# Minibinder side-chain swaps against a stress responsive alpha/beta barrel protein

The target is a stress responsive alpha/beta barrel protein from Actinomycetes, possibly a single domain of it. Its binding site centres on the largely helical stretch from Asp68 to Leu84, together with strand residues including His5, Phe7 and Arg90. All structures and effects described here come from computation, not experiment.

Target sequence: MAVRHVFVWRVASGSSQEKIVGILNELPGKLPVIKGWSVGSHQGDTGENGAPWDGALITDFDSWTDLDRYSNDPFHLEVVEKLLPMFADRAVVDFEIGDL

Starting binder, 88 residues: SLLSEILERSAATIEDGNPVYGAYLIDLDGNIYLLFFSEKEDGTFEIRSRQFGEEEEMEIVASDLSEEEVDEYLAENYRKEIAKIPSI

Each round modifies the parent, the best design so far. Residues belong to the binder unless marked as the target's.

## Round 1: tryptophan in place of Ala23, isoleucine in place of Gln51, glutamate in place of Ile85

Predicted binding is weaker, and the parent stays. In the parent, Ala23 and Gln51 only graze the target, while loop residue Ile85 rests against target Val80. The variant cannot be placed reliably, so crowding by tryptophan and charge at a greasy contact are only possible causes.

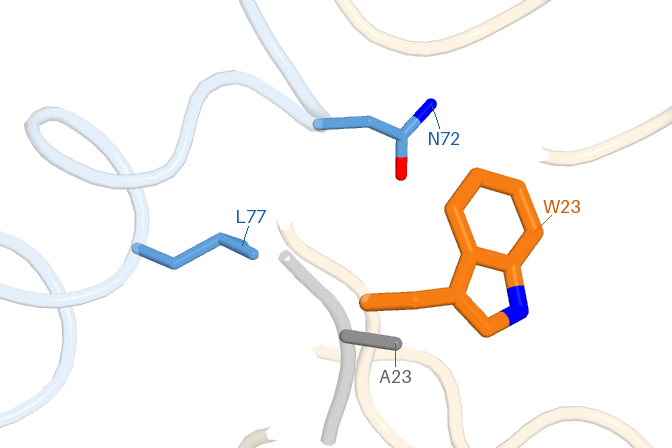
Tryptophan in place of Ala23 near target Asn72 and Leu77, with the old side chain gray, the new orange and target residues blue. The close-ups each come from a single predicted structure, whose polar contacts are dashed; a bond that most other predictions lack is treated as absent in the text.

## Round 2: histidine in place of Thr13

Predicted affinity is higher, and His13 is carried forward. Like threonine, histidine hydrogen-bonds to target Asp73 from this loop, but it also lies against target Lys30 and Pro74. Its ring probably helps by covering more surface while remaining polar.

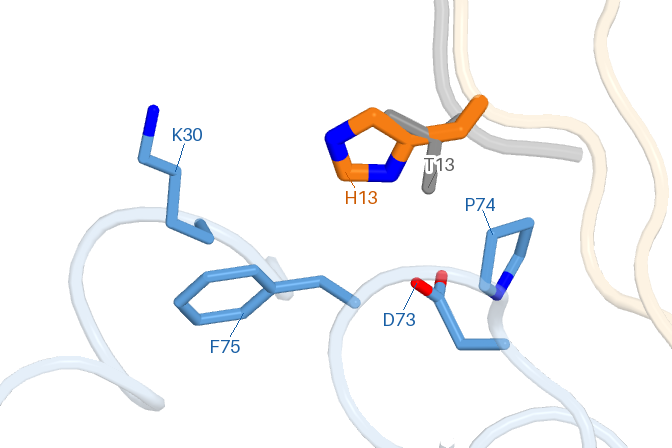
Histidine in place of Thr13, with target Lys30, Asp73, Pro74 and Phe75.

## Round 3: glycine in place of Ala11, serine in place of Glu54, valine in place of Ile88

This is a better predicted binder and becomes the parent. Gly11 trades side-chain packing for a backbone hydrogen bond with target Arg69, while position 54 remains peripheral. C-terminal Val88 keeps isoleucine's backbone bonds and nestles among target Phe7, Leu24, Val80 and Phe87. No swap can be credited alone.

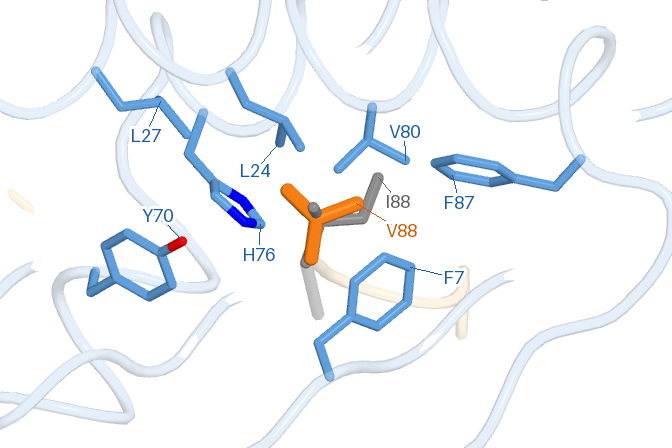
Valine in place of Ile88 among target Phe7, Leu24, Val80 and Phe87.

## Round 4: serine in place of His13, alanine in place of Gly22, isoleucine in place of Val88

Predicted binding is much weaker, and the swaps are dropped. No dependable complex emerges. Since earlier designs accommodate Ile88, likelier causes are removing the histidine ring from target Lys30 and Pro74, or adding a methyl group at strand position 22, near target Leu77.

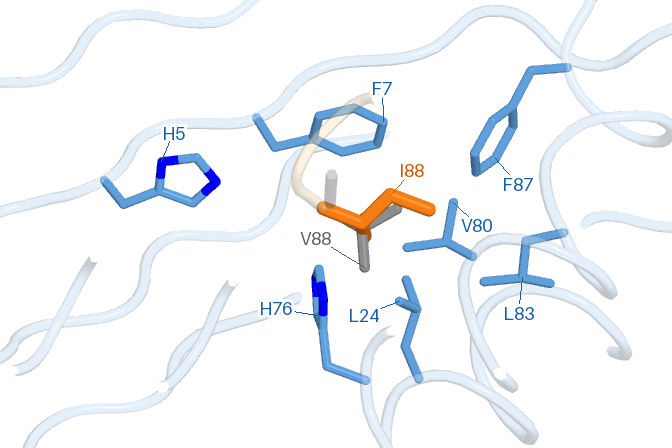
Isoleucine in place of Val88, with target Phe7, Leu24, Val80 and Phe87.

## Round 5: phenylalanine in place of Leu3 and of Met58, glutamate in place of Ala75

Predicted affinity rises, and all three swaps are kept. Helix positions 3 and 75 make no lasting target contact, Phe58 only brushes target Glu78, and Gly11 loses its backbone bond. These contacts do not explain the gain.

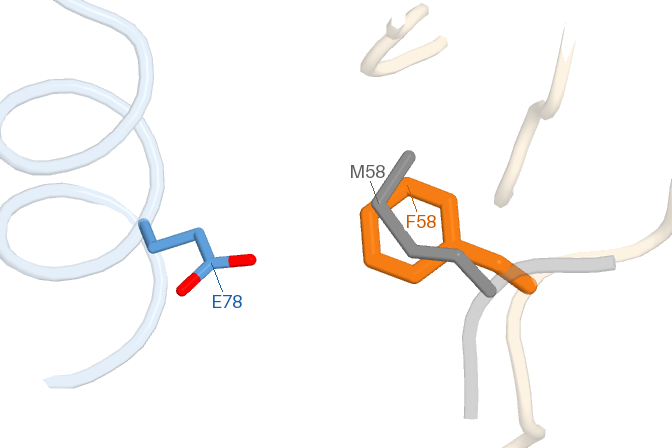
Phenylalanine in place of Met58 near target Glu78.

## Round 6: tryptophan in place of Tyr24, glutamate in place of Pro86, histidine in place of Ser87

The variant is a poorer predicted binder and is set aside. Trp24 still lies against target Leu77 but lacks tyrosine's hydrogen bonds. Glu86 forms a salt bridge with target Arg90 while giving up proline's contact with target Leu84, and His87 adds packing on target His5, Ser71 and His76. The losses apparently outweigh the additions.

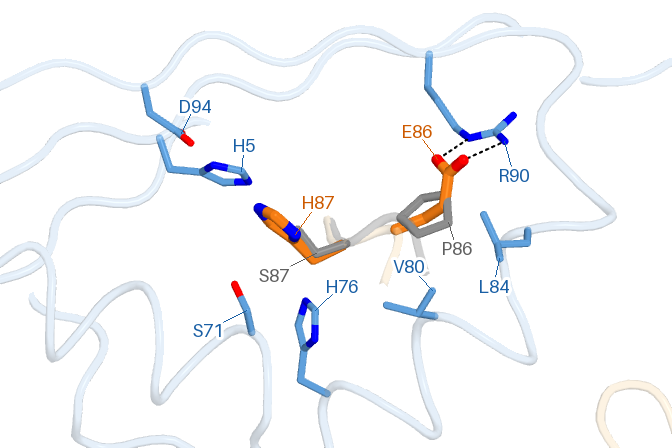
Histidine in place of Ser87 and glutamate in place of Pro86, with target His5, His76, Leu84 and Arg90.

## Round 7: tyrosine in place of Lys40, arginine in place of Glu81

Predicted affinity is essentially unchanged, so the parent stands. On its strand, Arg81 reaches target Asn72 with a hydrogen bond that glutamate lacks, while position 40 stays out of contact. Gains elsewhere, including an Arg50 salt bridge to target Glu78, may be offset by packing lost at Phe36 and Val88.

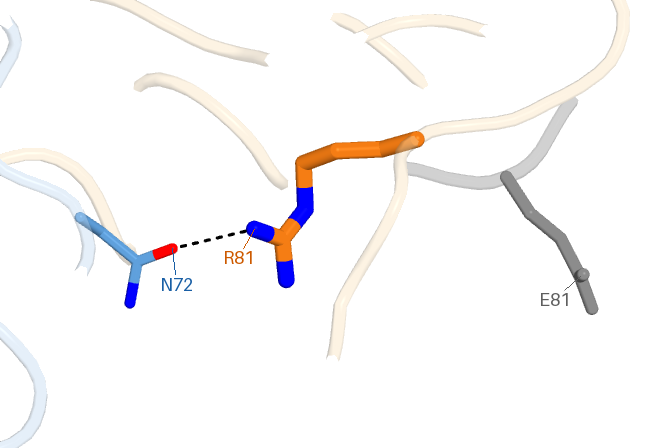
Arginine in place of Glu81 near target Asn72, with the old binder overlaid on the new pose.

## Round 8: valine in place of Leu35, arginine in place of Glu81

Predicted binding is stronger, and both swaps are adopted. Arg81 again bonds to target Asn72, Ile85 and Pro86 gain packing on target Leu77 and Val80 respectively, and some other packing is lost. Strand position 35 has no steady target contact before or after, so any contribution is presumably indirect.

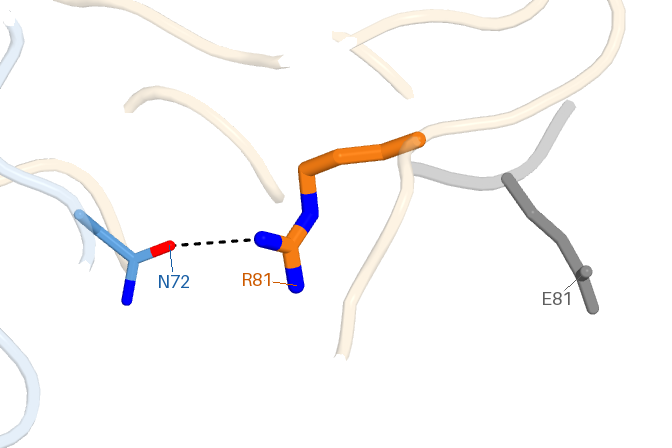
Arginine in place of Glu81 beside target Asn72, with the old binder superimposed on the new pose.

## Round 9: arginine in place of Gly53, methionine in place of Arg81, lysine in place of Val88

Predicted affinity is far lower, and the parent remains. The variant has no trustworthy placement. Lysine would bring charge into the hydrophobic pocket holding Val88, methionine cannot reproduce arginine's bond to target Asn72, and Arg53 may disturb the loop whose backbone bonds to target Glu81.

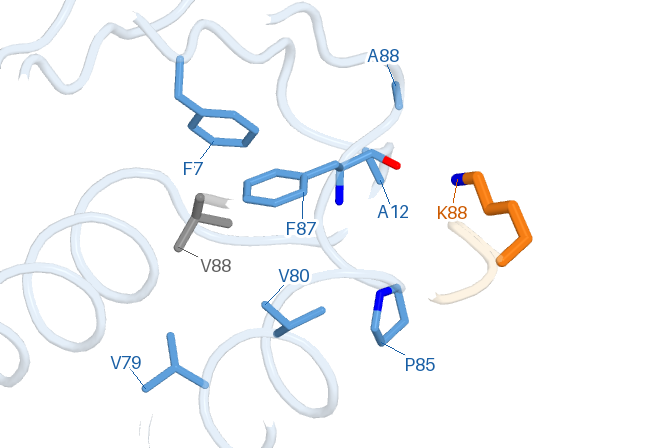
Lysine in place of Val88, overlaid on the parent's pose, with target Phe7, Val80 and Phe87.

## Round 10: isoleucine in place of Ser10, phenylalanine in place of Gln51, isoleucine in place of Gly53

This is a much poorer predicted binder, again without a reliable pose, and is discarded. In the parent, Ser10 hydrogen-bonds to the backbone of target Asn72, which an isoleucine side chain cannot do. Gln51 is peripheral. As in round 9, the loop may need glycine's flexibility, though neither round isolates this.

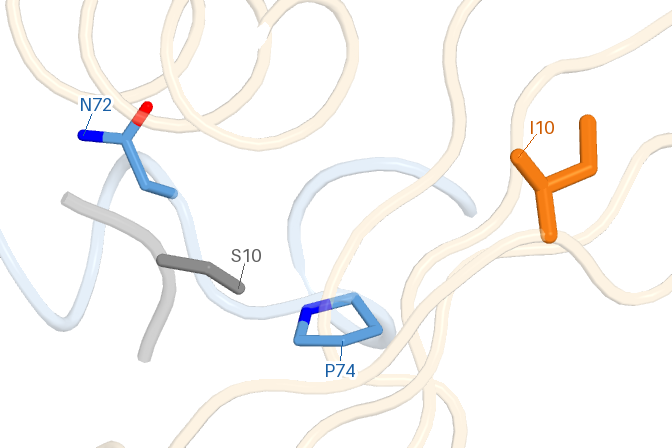
Isoleucine in place of Ser10, overlaid on the parent's pose, with target Asn72 and Pro74.

## Round 11: leucine in place of Arg81

Predicted binding weakens, so arginine stays. Leucine loses the hydrogen bond to target Asn72, and the salt bridge from Arg9 to target Asp68 also disappears. This single swap suggests that arginine's reach and hydrogen-bond donors matter here.

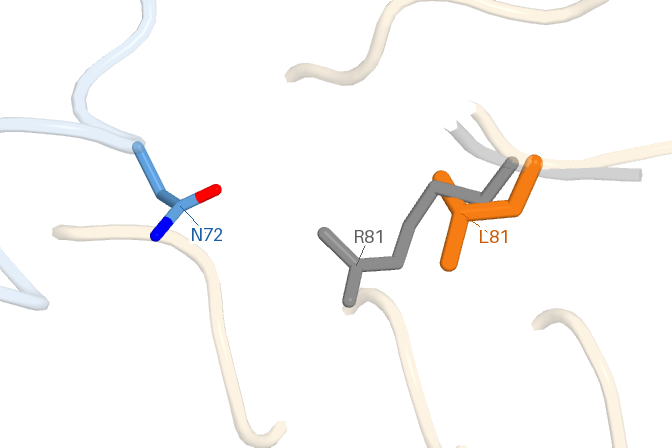
Leucine in place of Arg81 near target Asn72.

## Round 12: asparagine in place of Leu34, methionine in place of Gln51, lysine in place of Ile85

Predicted affinity falls sharply, and nothing is kept. Strand residue 34 exchanges packing on target Leu77 and Glu78 for a hydrogen bond to target Glu81. Lys85 retains contact with target Leu77 and bonds to target Ser71 and Asn72, while Met51 remains marginal. Polar bonds seem a poor substitute for hydrophobic cover around target Leu77.

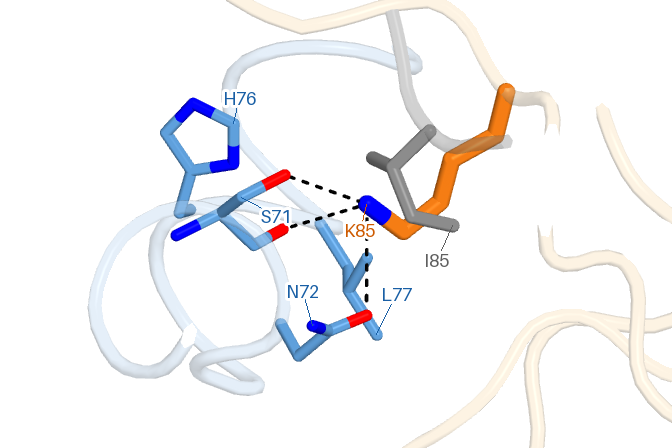
Lysine in place of Ile85, with target Ser71, Asn72, His76 and Leu77.

## Round 13: valine in place of Phe36, leucine in place of Arg79, aspartate in place of Ala83

Predicted binding is stronger, making this the new parent. Val36 keeps phenylalanine's contact with target Pro74 but not with target Glu78, and positions 79 and 83 stay clear of the target. Ser10 gains packing on target Asn72, and Ala12 on target Val33 and Arg69. The smaller strand residue may let that loop settle closer, though it is not tested alone.

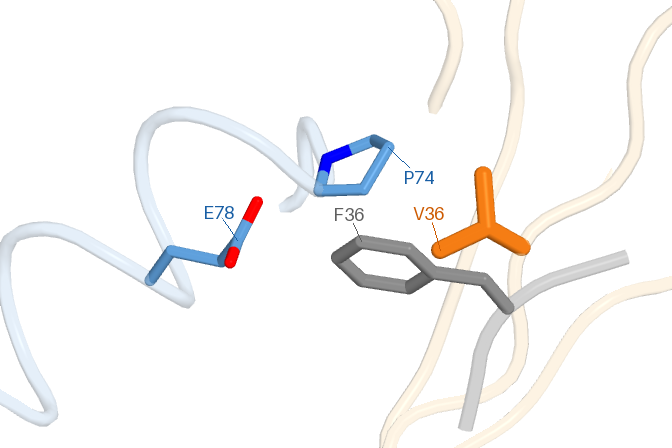
Valine in place of Phe36, with target Pro74 and Glu78.

## Round 14: leucine in place of Arg9, methionine in place of Ala12 and of Ser87

The result is a far poorer predicted binder, and the parent holds. Leu9 forfeits the salt bridge to target Asp68, and Met12 keeps a backbone bond but loses alanine's packing. Met87 exchanges hydrogen bonds to target His5 and Ser71 for packing that extends to target Leu67 and Tyr70. Added hydrophobic bulk apparently fails to compensate.

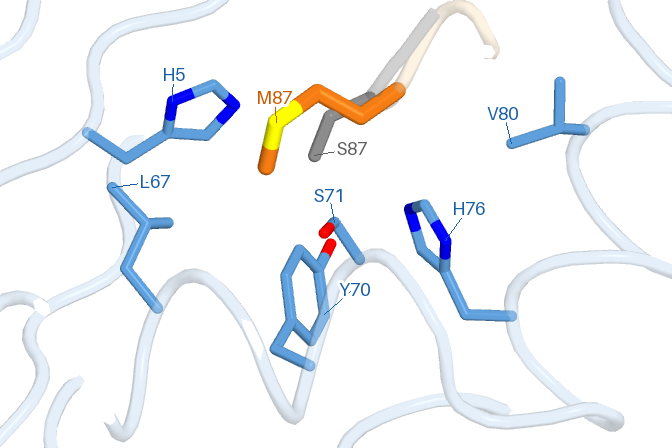
Methionine in place of Ser87, with target His5, Leu67, Tyr70 and Ser71.

## Round 15: glutamate in place of Tyr21 and of Arg50, methionine in place of Phe52

Predicted affinity is much lower, and the swaps are rejected. On its strand, Arg50 pairs with target Glu78 and Glu81, whereas Glu50 puts negative charge beside target Glu78, making repulsion a likely contributor. Met52 largely loses phenylalanine's contact with target Glu81, and position 21 stays peripheral.

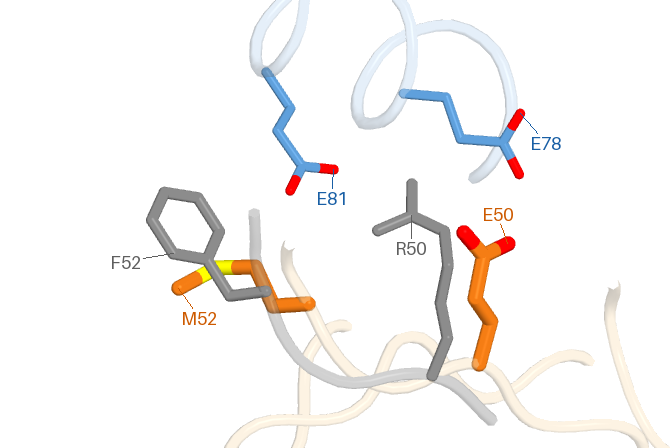
Glutamate in place of Arg50 and methionine in place of Phe52, with target Glu78 and Glu81.

## Round 16: serine in place of Tyr24, glutamate in place of Arg50, threonine in place of Pro86

Predicted binding is far weaker, leaving the parent unchanged. Glu50 again loses the salt bridges, this time approaching the like charge of target Glu81. Ser24 gives up tyrosine's hydrogen bonds and its packing on target Leu77. Thr86 preserves proline's contacts and bonds to target Arg90, so it seems the least likely cause.

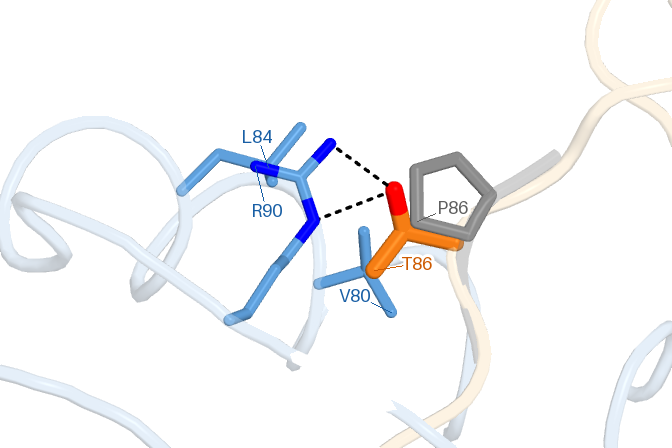
Threonine in place of Pro86, with target Val80, Leu84 and Arg90.

## The best design and what the target favors

The round 13 design is best overall, with a confidently modelled interface and much higher predicted affinity than the start.

Final binder: SLFSEILERSGAHIEDGNPVYGAYLIDLDGNIYLVVFSEKEDGTFEIRSRQFGSEEEFEIVASDLSEEEVDEYLEENYLKRIDKIPSV

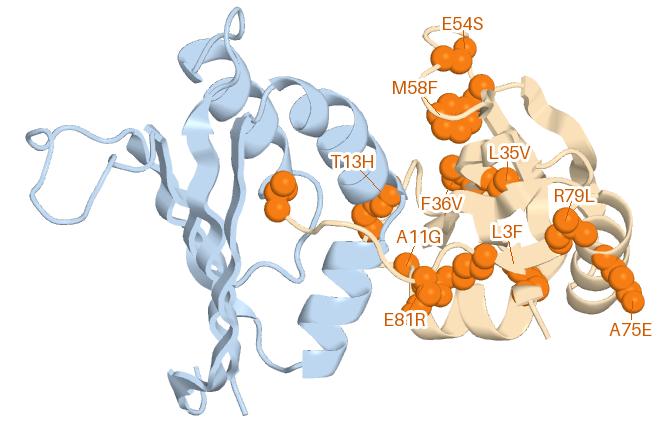
The final complex, with the target pale blue, the binder pale orange and side chains that differ from the start as orange spheres.

The predictions favor a compact hydrophobic residue at position 88, in the pocket of target Phe7, Leu24, Val80 and Phe87, preceded by Pro86 and a hydrogen-bonding Ser87. Around target Leu77 they favor Tyr24 and aliphatic side chains at 34 and 85, with valine at 36 against target Pro74. Arginines suit positions 9, 50 and 81, facing target Asp68, the Glu78 and Glu81 pair, and Asn72, respectively. Small residues at 10 to 12 lead into His13, whose polar ring meets target Asp73 and Pro74.

The predictions disfavor negative charge at 50, charge at 85 or 88, bulk in place of Gly53, and nonpolar replacements for these arginines. Only positions 13 and 81 are tested singly, so the other preferences are inferences from combined swaps.